Q: What is the target, and where does the binder sit on it?

A: It is an RNA-binding protein from Bacteroidota, possibly a single domain of it. The binder, a nanobody, is modelled against a largely helical surface that mixes hydrophobic and polar side chains. All structures and binding effects here are predictions and may be mistaken.

Q: Numbering runs sequentially along each chain, with no antibody scheme.

The target sequence is: MDNRGNNQTTLKEALKAMLEHYKLKGKLNQSRIRHQWEEMMGPSIANYTRDIKLYQGKLFIIIDSAPLRQELSYGKEKIKRLLNEQLGEEAIQEVIIR

The starting nanobody is: QVQLQESGGGSVQAGGSLRLSCVASGSTDSIIIMDWYRQAPGKQRELVAGIAGDTNIKYGDFVKGRFTISRDNAKNTVYLQMDSLKPEDTAVYYCAALSYDPENLSYMYWGHGTQVTVSS

Modelled complex:
């Protein structure tokens, strides 16, 4: 009876599907954050935003202006809370403004 | 609250120049970016130029060195010098100011706009 082999293959397939789902979810959350950023912060800040990356719970926001980076850094906690609220989950643990 | 008043618009022949001014008044301490936008009939509003602090300047791609933004912080005033004007530059030009603080994050204030008309 080869049910042991089929069970291991099925579990392996389920784990792969779950890992692929989490990978896609991370990319979806990054895309949602990029969409929400301009709406939340306005077109002026969006014009200075070079890139937004979400990696392992860290949200990197790349800003083309040193004084703007400094001002935005004072609001990192509020930015985190509002973006997580819009995502409906705690996808962001830390906001890093570079 | 912030109020923005534009001036300097008008009609000019192609190849001519105009200088727009925008004066910010009210609660201006939290303004960190001042911009010029424009909107032609049937088109979306687009960035012309923006300045963050004293020296961080952005221009729209269509500007190609023809326009210069500058700021006088003592007067809370931003200027747009527009040279080598083309009929395609015909639009309403809007001043905008972005205010930011850590508690409320950002808010955009808009002026009423000033018409620029460039004839061939």
């Amino acid at each position: 009876m080869d049910n042991r082999g089929n069970n291991q293959t099925t579990l392996k397939e389920a784990l792969k599907a779950m890992l692929e789902h989490y990978k896609l979810k991370g990319k979806l959350n990054q895309s949602r954050i990029r969409h929400q950023w301009e709406e939340m912060m306005g077109p002026s800040i969006a014009n200075y935003t070079r890139d937004i990356k979400l990696y392992q719970g860290k949200l990197f926001i790349i800003i083309d202006s040193a004084p703007l980076r400094q001002e935005l850094s004072y609001g990192k906690e509020k930015i985190k809370r509002l973006l997580n609220e819009q995502l409906g989950e705690e996808a962001i643990q830390e906001v890093i403004i570079r | 609250q912030v109020q923005l008043q534009e001036s300097g618009g008008g009609s000019v022949q192609a190849g001519g120049s105009l200088r727009l001014s925008c004066v910010a008044s009210g609660s201006t301490d939290s303004i960190i970016i001042m911009d010029w936008y424009r909107q032609a009939p049937g088109k979306q509003r687009e960035l012309v130029a923006g300045i963050a602090g004293d020296t961080n300047i952005k221009y729209g791609d269509f500007v190609k060195g023809r326009f210069t933004i500058s700021r006088d912080n003592a007067k809370n005033t931003v200027y747009l010098q527009m040279d080598s004007l083309k009929p395609e530059d015909t639009a309403v030009y809007y001043c905008a100011a972005l205010s930011y603080d850590p508690e409320n994050l950002s808010y955009m204030y808009w002026g009423h706009g000033t018409q620029v008309t460039v004839s061939s």

In the first round, does mutating the binder's Pro102 to Trp weaken binding?

A: Yes, it is predicted to weaken it greatly. Pro102, in CDR3, rests against the target's Tyr74, whereas the Trp variant cannot be placed reliably on the target. The bulky indole may not fit there. The start remains the working design.

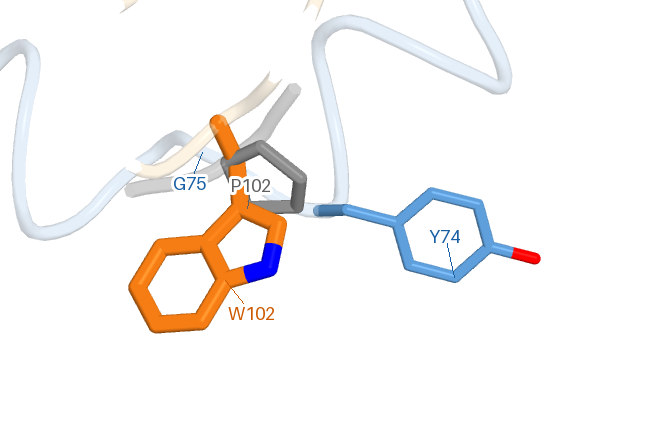
Pro102 to Trp beside the target's Tyr74 and Gly75, with the old side chain gray, the new one orange and target residues blue. These views use one predicted model apiece and draw its polar contacts as dashes; some don't hold up in repeat predictions, and the text doesn't count them.

Q: Is Tyr100 to Val likely to make the binder stickier?

A: No, likely less sticky. This CDR3 tyrosine lies against the target's Met41, Glu71 and Leu72 and hydrogen-bonds to the backbone of Leu72 and Gly75. Valine keeps only the Glu71 contact, and is probably too short to fill the space the ring occupies.

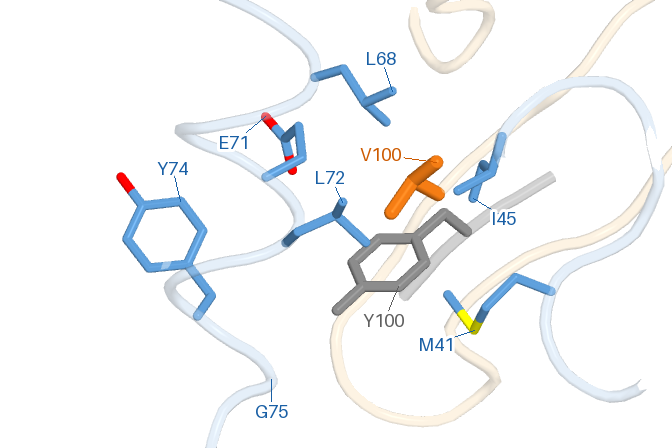
Tyr100 to Val, with the target's Met41, Glu71, Leu72 and Gly75.

Q: Does the Ile32 to Leu variant enhance binding?

A: No, predicted binding is about unaltered. In CDR1, Ile32 touches the target's Leu68 and Glu71, and leucine retains only Glu71. A similar hydrophobic side chain seems tolerated, but the working design keeps Ile.

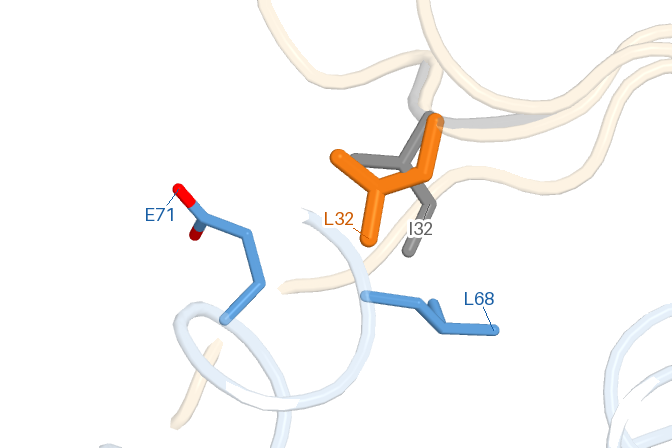
Ile32 to Leu, with the target's Leu68 and Glu71.

Q: If Met34 to Arg, Pro102 to Ala and Met108 to Gln were made together, would binding suffer?

A: No, it is predicted to improve, and all three enter the working design. Position 34, in CDR1, has no lasting target contact either way, and Ala102 meets the target's Tyr74 as proline does. In CDR3, Met108 lies against the target's Pro43 and Ser44; glutamine keeps Pro43, and its amide hydrogen-bonds to Ser44's side chain and backbone.

The binder's framework Tyr37 also gains bonds to Ser44 and Trp110 reaches Pro43, although Lys58 loses its salt bridge to the target's Asp64. Better polar pairing around Ser44 is a plausible explanation, but this round cannot credit any single mutation.

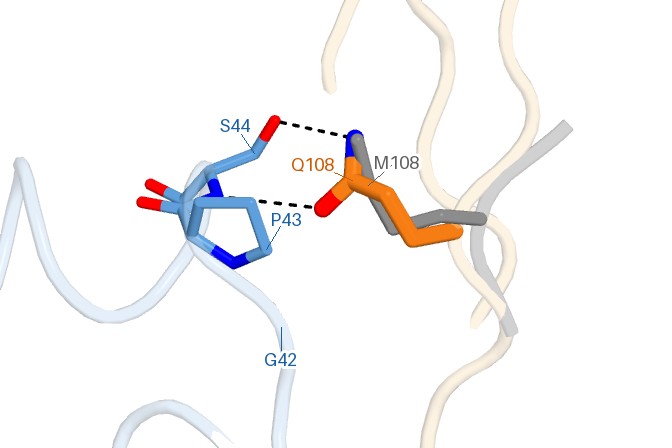
Met108 to Gln, with the target's Gly42, Pro43 and Ser44.

Q: Does Leu105 to Ala weaken binding?

A: Yes, sharply, in the prediction. This CDR3 leucine nestles against the target's Lys78 and Ile79, while alanine only grazes Lys78. The binder's Tyr100 also loses its backbone bonds to the target, suggesting that leucine's hydrophobic bulk helps seat the whole loop.

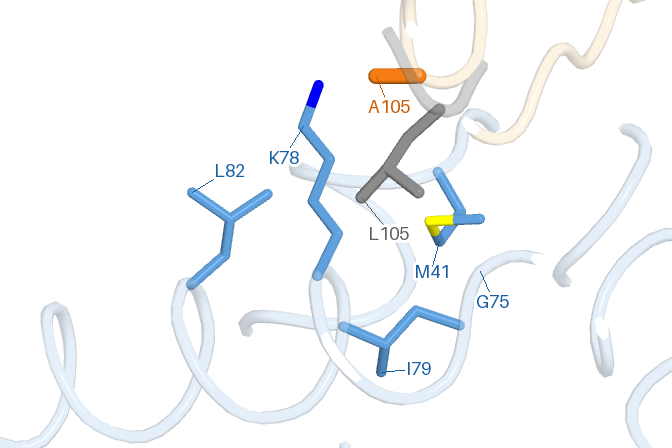
Leu105 to Ala, with the target's Met41, Lys78, Ile79 and Leu82.

Q: Are Asn56 to Val, Leu98 to Phe and Ser106 to Pro together likely to make it stickier?

A: No, likely less sticky. In CDR2, Val56 gives up asparagine's backbone hydrogen bond to the target's Tyr48 and its contact with Ser65. In CDR3, Phe98 trades the target's Ser44 for Met41 while keeping Ile45. Pro106 touches Met40 and Met41 but lacks serine's bond to the Met41 backbone. Any of these could contribute.

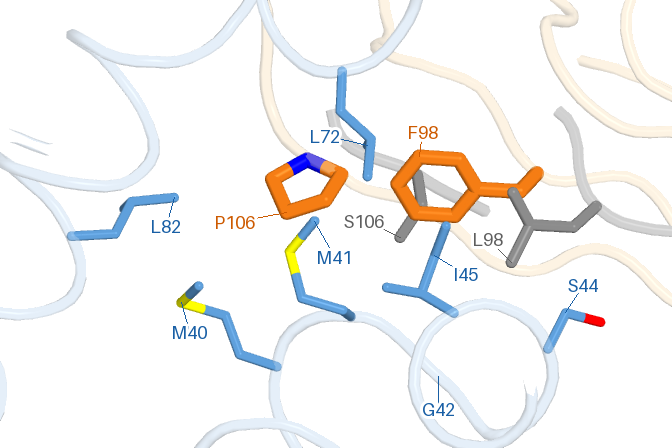
Ser106 to Pro and Leu98 to Phe, with the target's Met40, Met41, Ser44 and Ile45.

Q: Does Ser106 to Pro alone enhance binding?

A: No, it reduces predicted binding. Proline still touches the target's Met41, but the hydrogen bond to that backbone disappears. With neither a hydroxyl nor a backbone NH, proline has no donor to offer, and its ring may also constrain the loop.

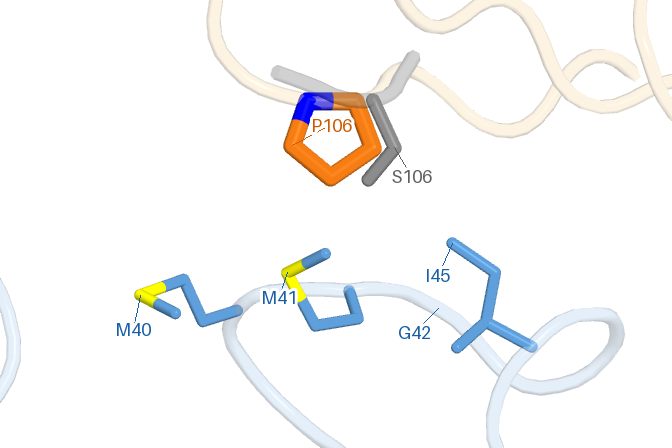
Ser106 to Pro, with the target's Met40, Met41 and Gly42.

Q: If Asp35 to Leu, Gly50 to Val and Asn56 to Ser were made, would binding suffer?

A: Yes, it is predicted to suffer badly. In the working design, Asp35 in CDR1 hydrogen-bonds to the target's Ser44, while Gly50 and Asn56 in CDR2 bond through their backbones to Tyr48. The variant sits in a different pose: Leu35 meets the target's Leu15, Val50 meets Leu15 and Met18, and Ser56 brushes Met18 and Tyr22. Losing the polar fit at the original site may be responsible, though the mutations cannot be separated.

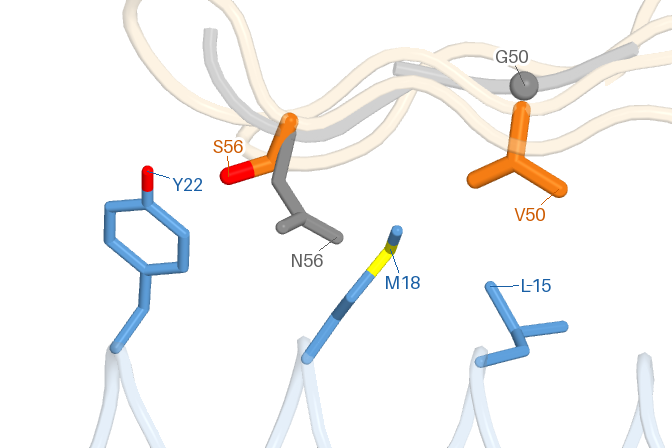
Asn56 to Ser and Gly50 to Val, with the old binder laid onto the new pose by the target's Leu15, Met18 and Tyr22.

Q: Do Ala52 to Asn, Tyr100 to Phe and Asn104 to Val weaken binding?

A: No, predicted binding looks unaffected, and the working design stands. In CDR2, Asn52 stays against the target's Tyr48, exchanging a backbone bond there for bonds to Ser65 and the Leu68 backbone. Val104, in CDR3, loses a faint contact with Lys78. Phe100 lacks tyrosine's hydrogen bonds but still meets Met41, Glu71 and Leu72. Compared with valine there, this suggests the ring matters more than the hydroxyl, although Asn52 could be compensating.

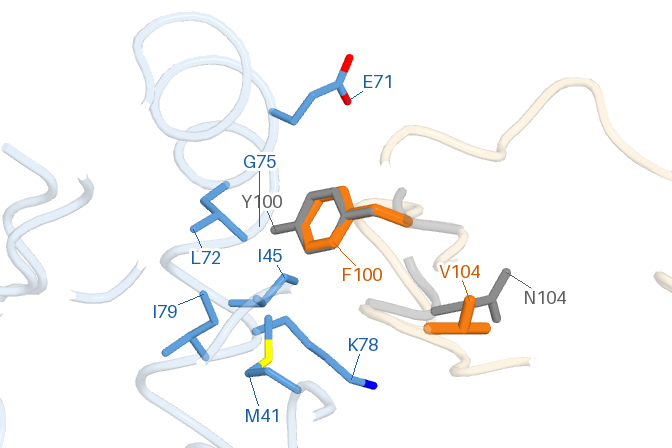
Tyr100 to Phe and Asn104 to Val, with the target's Met41, Glu71, Leu72 and Lys78.

Q: Is Asn56 to Tyr likely to make the binder stickier?

A: Yes, likely stickier, and Tyr56 joins the working design. Asparagine's backbone bond to the target's Tyr48 goes, but the ring spreads across Tyr48, Asp64 and Ser65. The binder's Lys58 regains its salt bridge with Asp64 and bonds to the Asn47 backbone, while Asp35 gains a bond to Tyr48. A broad aromatic side chain probably covers this patch better than a small one.

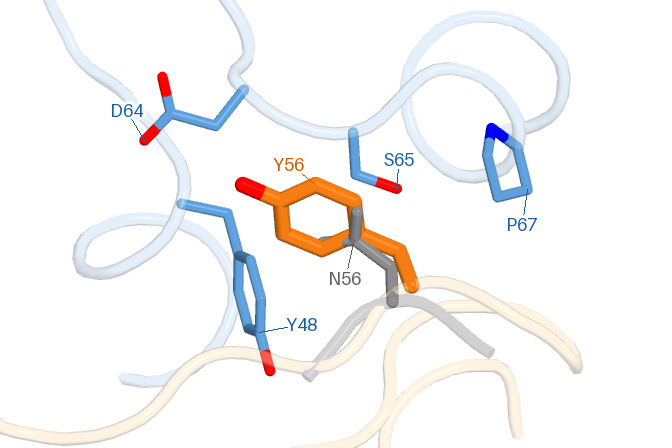
Asn56 to Tyr, with the target's Tyr48, Asp64, Ser65 and Pro67.

Q: Does Leu98 to Phe by itself enhance binding?

A: No, it greatly reduces predicted binding. Leucine fits against the target's Ser44 and Ile45, whereas phenylalanine meets Met41 and Ile45. The binder's Leu105 comes away from Lys78 and Ile79, and Tyr37 loses a bond to Ser44. The larger ring may crowd this spot and displace its neighbours.

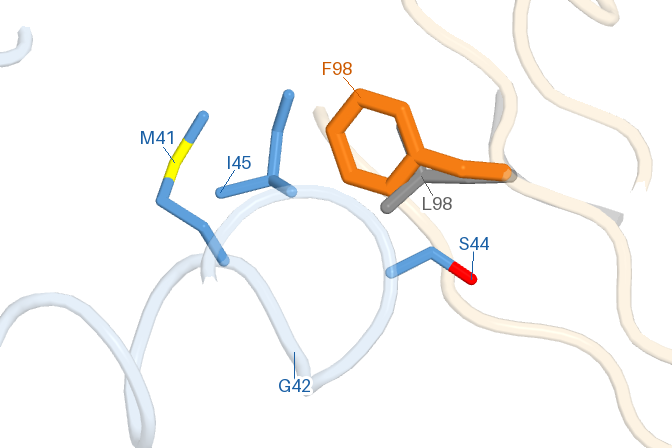
Leu98 to Phe, with the target's Met41, Ser44 and Ile45.

Q: If Ile57 to Leu were made, would binding suffer?

A: No, it is expected to hold steady. Neither side chain at this CDR2 position keeps in contact with the target. The neighbouring Lys58 loses its bond to the target's Asn47 backbone at no evident cost, and Ile57 stays.

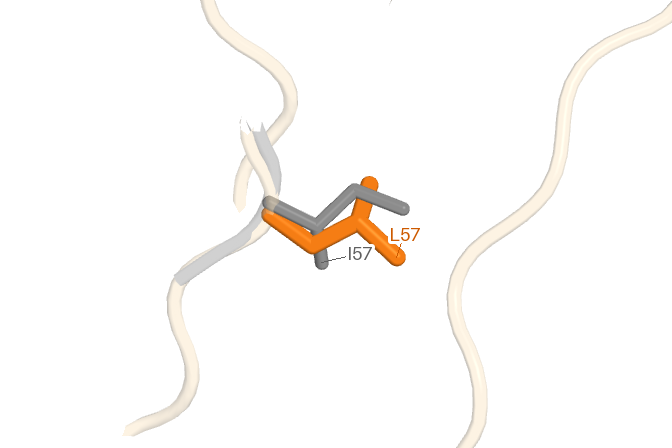
Ile57 to Leu, with no target residue near enough to draw.

Q: Do Ile32 to Leu, Asn104 to Arg and Ser106 to Pro weaken binding?

A: Yes, they are predicted to. Leu32 preserves the contacts with the target's Leu68 and Glu71. Arg104 gains a backbone bond to Lys78, while the binder's Glu103 loses its own. Pro106 touches Met41 and Ile45 but again forfeits the hydrogen bond, and Tyr100's bonds vanish too. Proline is the natural suspect given its earlier result, though arginine's effect is not isolated.

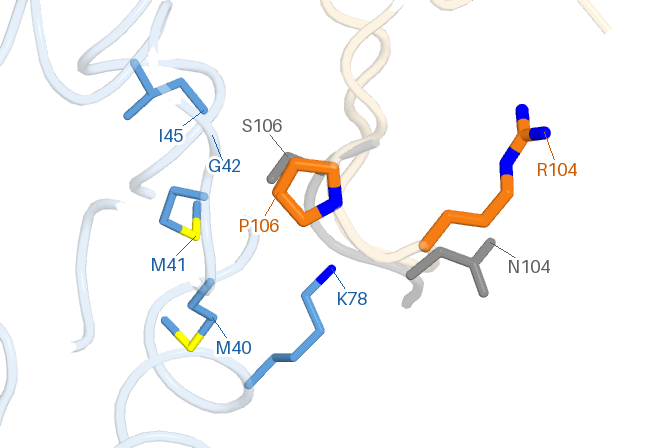
Ser106 to Pro and Asn104 to Arg, with the target's Met41, Ile45 and Lys78.

Q: Are Ile32 to Leu, Tyr56 to Val and Glu103 to Leu likely to make it stickier?

A: No, likely far less sticky. Leu32 keeps only the target's Glu71, and Val56 loses the ring's contacts with Tyr48, Asp64 and Ser65. In CDR3, Leu103 merely skims Lys78, where glutamate makes a backbone bond. Since Leu32 alone looks neutral earlier, the other two are likelier causes.

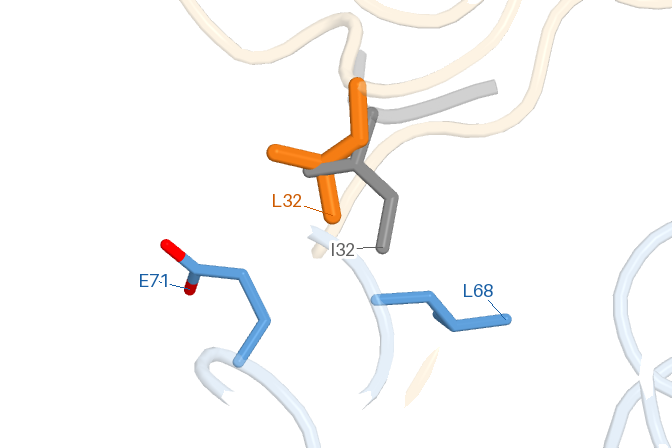
Ile32 to Leu, with the target's Leu68 and Glu71.

Q: Does the variant with Thr55 to Gly, Tyr56 to Val and Leu98 to Phe enhance binding?

A: No, predicted binding falls steeply. Gly55, in CDR2, drops a marginal contact with the target's Pro67. Val56 touches and backbone-bonds to Tyr48 but misses Asp64 and Ser65. Phe98 keeps Ser44 and Ile45 and adds Leu68, while the binder's Ile33 loses Ile45 and Leu68. That fits crowding by phenylalanine, though the missing tyrosine may also matter.

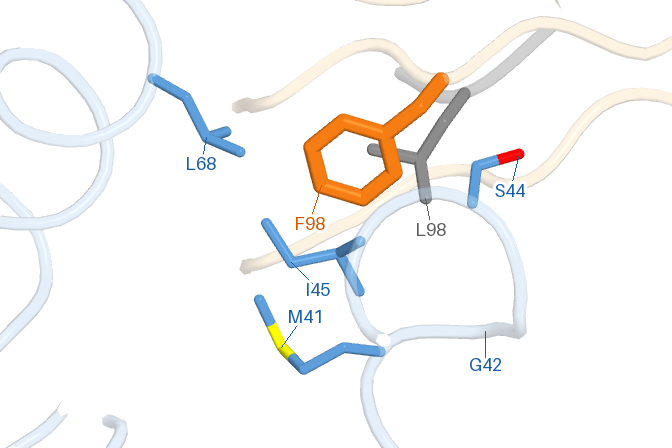
Leu98 to Phe, with the target's Met41, Ser44, Ile45 and Leu68.

Q: If Leu105 to Arg were made, would binding suffer?

A: Yes, severely, according to the prediction. Leucine lies among the target's Met41, Lys78 and Ile79, and arginine holds on to none of them. As with alanine, Tyr100's bonds go too. The spot appears to need hydrophobic bulk, and a positive charge beside Lys78 may be an added burden.

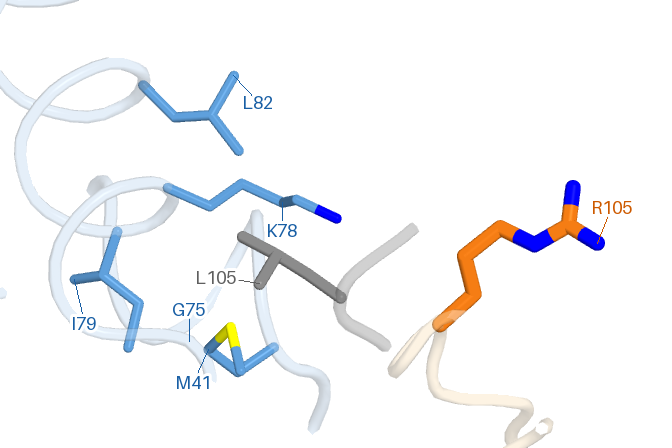
Leu105 to Arg, with the target's Met41, Lys78, Ile79 and Leu82.

Q: Do Ile32 to Glu, Gly50 to Ser and Leu98 to Glu weaken binding?

A: Yes, predicted binding is much weaker, and no dependable pose emerges. In the working design, Ile32 meets the target's Leu68 and Glu71, Gly50 bonds to Tyr48, and Leu98 meets Ser44 and Ile45. Carboxylates against hydrophobic residues, one also near Glu71, are plausibly costly, but each mutation's share is unknown.

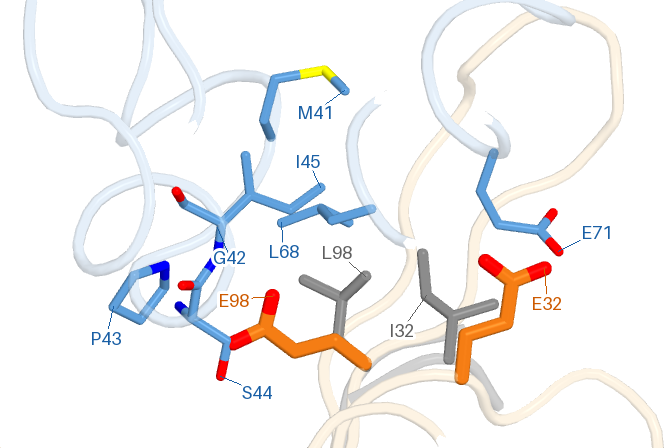
Leu98 to Glu and Ile32 to Glu, laid onto the earlier design's pose by the target's Ser44, Ile45, Leu68 and Glu71.

Q: Is Ala102 to Pro likely to make the binder stickier?

A: No, likely unchanged, so alanine stays. Both rest against the target's Tyr74. This reversal suggests that Ala102 contributes little to the earlier three-mutation gain, leaving Gln108 and Arg34 as candidates, of which only Gln108 contacts the target.

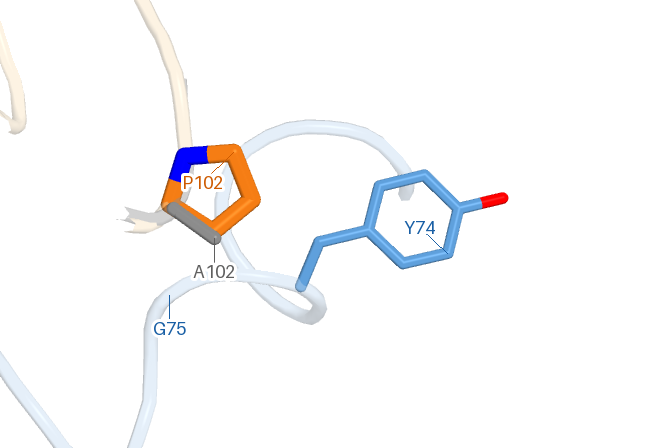
Ala102 to Pro, with the target's Tyr74 and Gly75.

Q: Which design comes out best overall?

A: The one carrying Met34 to Arg, Asn56 to Tyr, Pro102 to Ala and Met108 to Gln. It is predicted to bind far better than the start, with a confidently modelled interface.

Its sequence is: QVQLQESGGGSVQAGGSLRLSCVASGSTDSIIIRDWYRQAPGKQRELVAGIAGDTYIKYGDFVKGRFTISRDNAKNTVYLQMDSLKPEDTAVYYCAALSYDAENLSYQYWGHGTQVTVSS

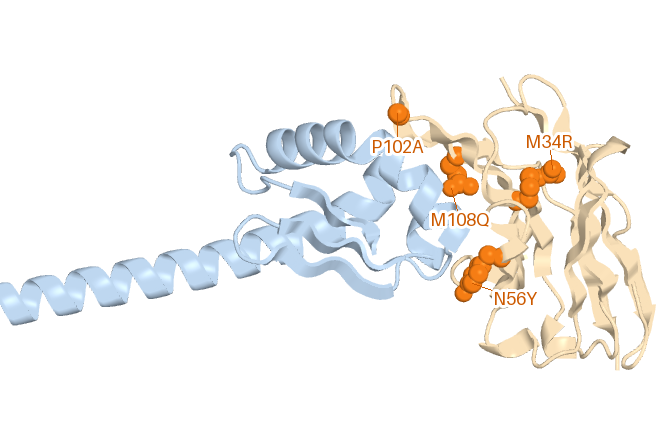
The final complex, with the target pale blue, the binder pale orange and side chains that differ from the start as orange spheres.

Q: What does this target want from a binder?

A: The predictions favor well-fitted hydrophobic side chains in CDR3: Leu98 against the target's Ser44 and Ile45, an aromatic ring at 100 against Met41, Glu71 and Leu72, and Leu105 against Met41, Lys78 and Ile79. In CDR1, Ile33 and either Ile or Leu at 32 add hydrophobic cover.

They also favor Tyr56 across the target's Tyr48, Asp64 and Ser65, and Ser106 bonding to the Met41 backbone. The binder's Asp35, Tyr37 and Gln108 supply polar partners for Ser44, and Lys58 pairs with Asp64, though none of these is tested alone.

They disfavor Phe at 98, Val at 100, Ala or Arg at 105, Pro at 106, and Trp at 102, where compact Ala or Pro suffices. On the weaker evidence of combined mutations, they also argue against Val at 56, acids at 32 and 98, and replacing Asp35 or Gly50.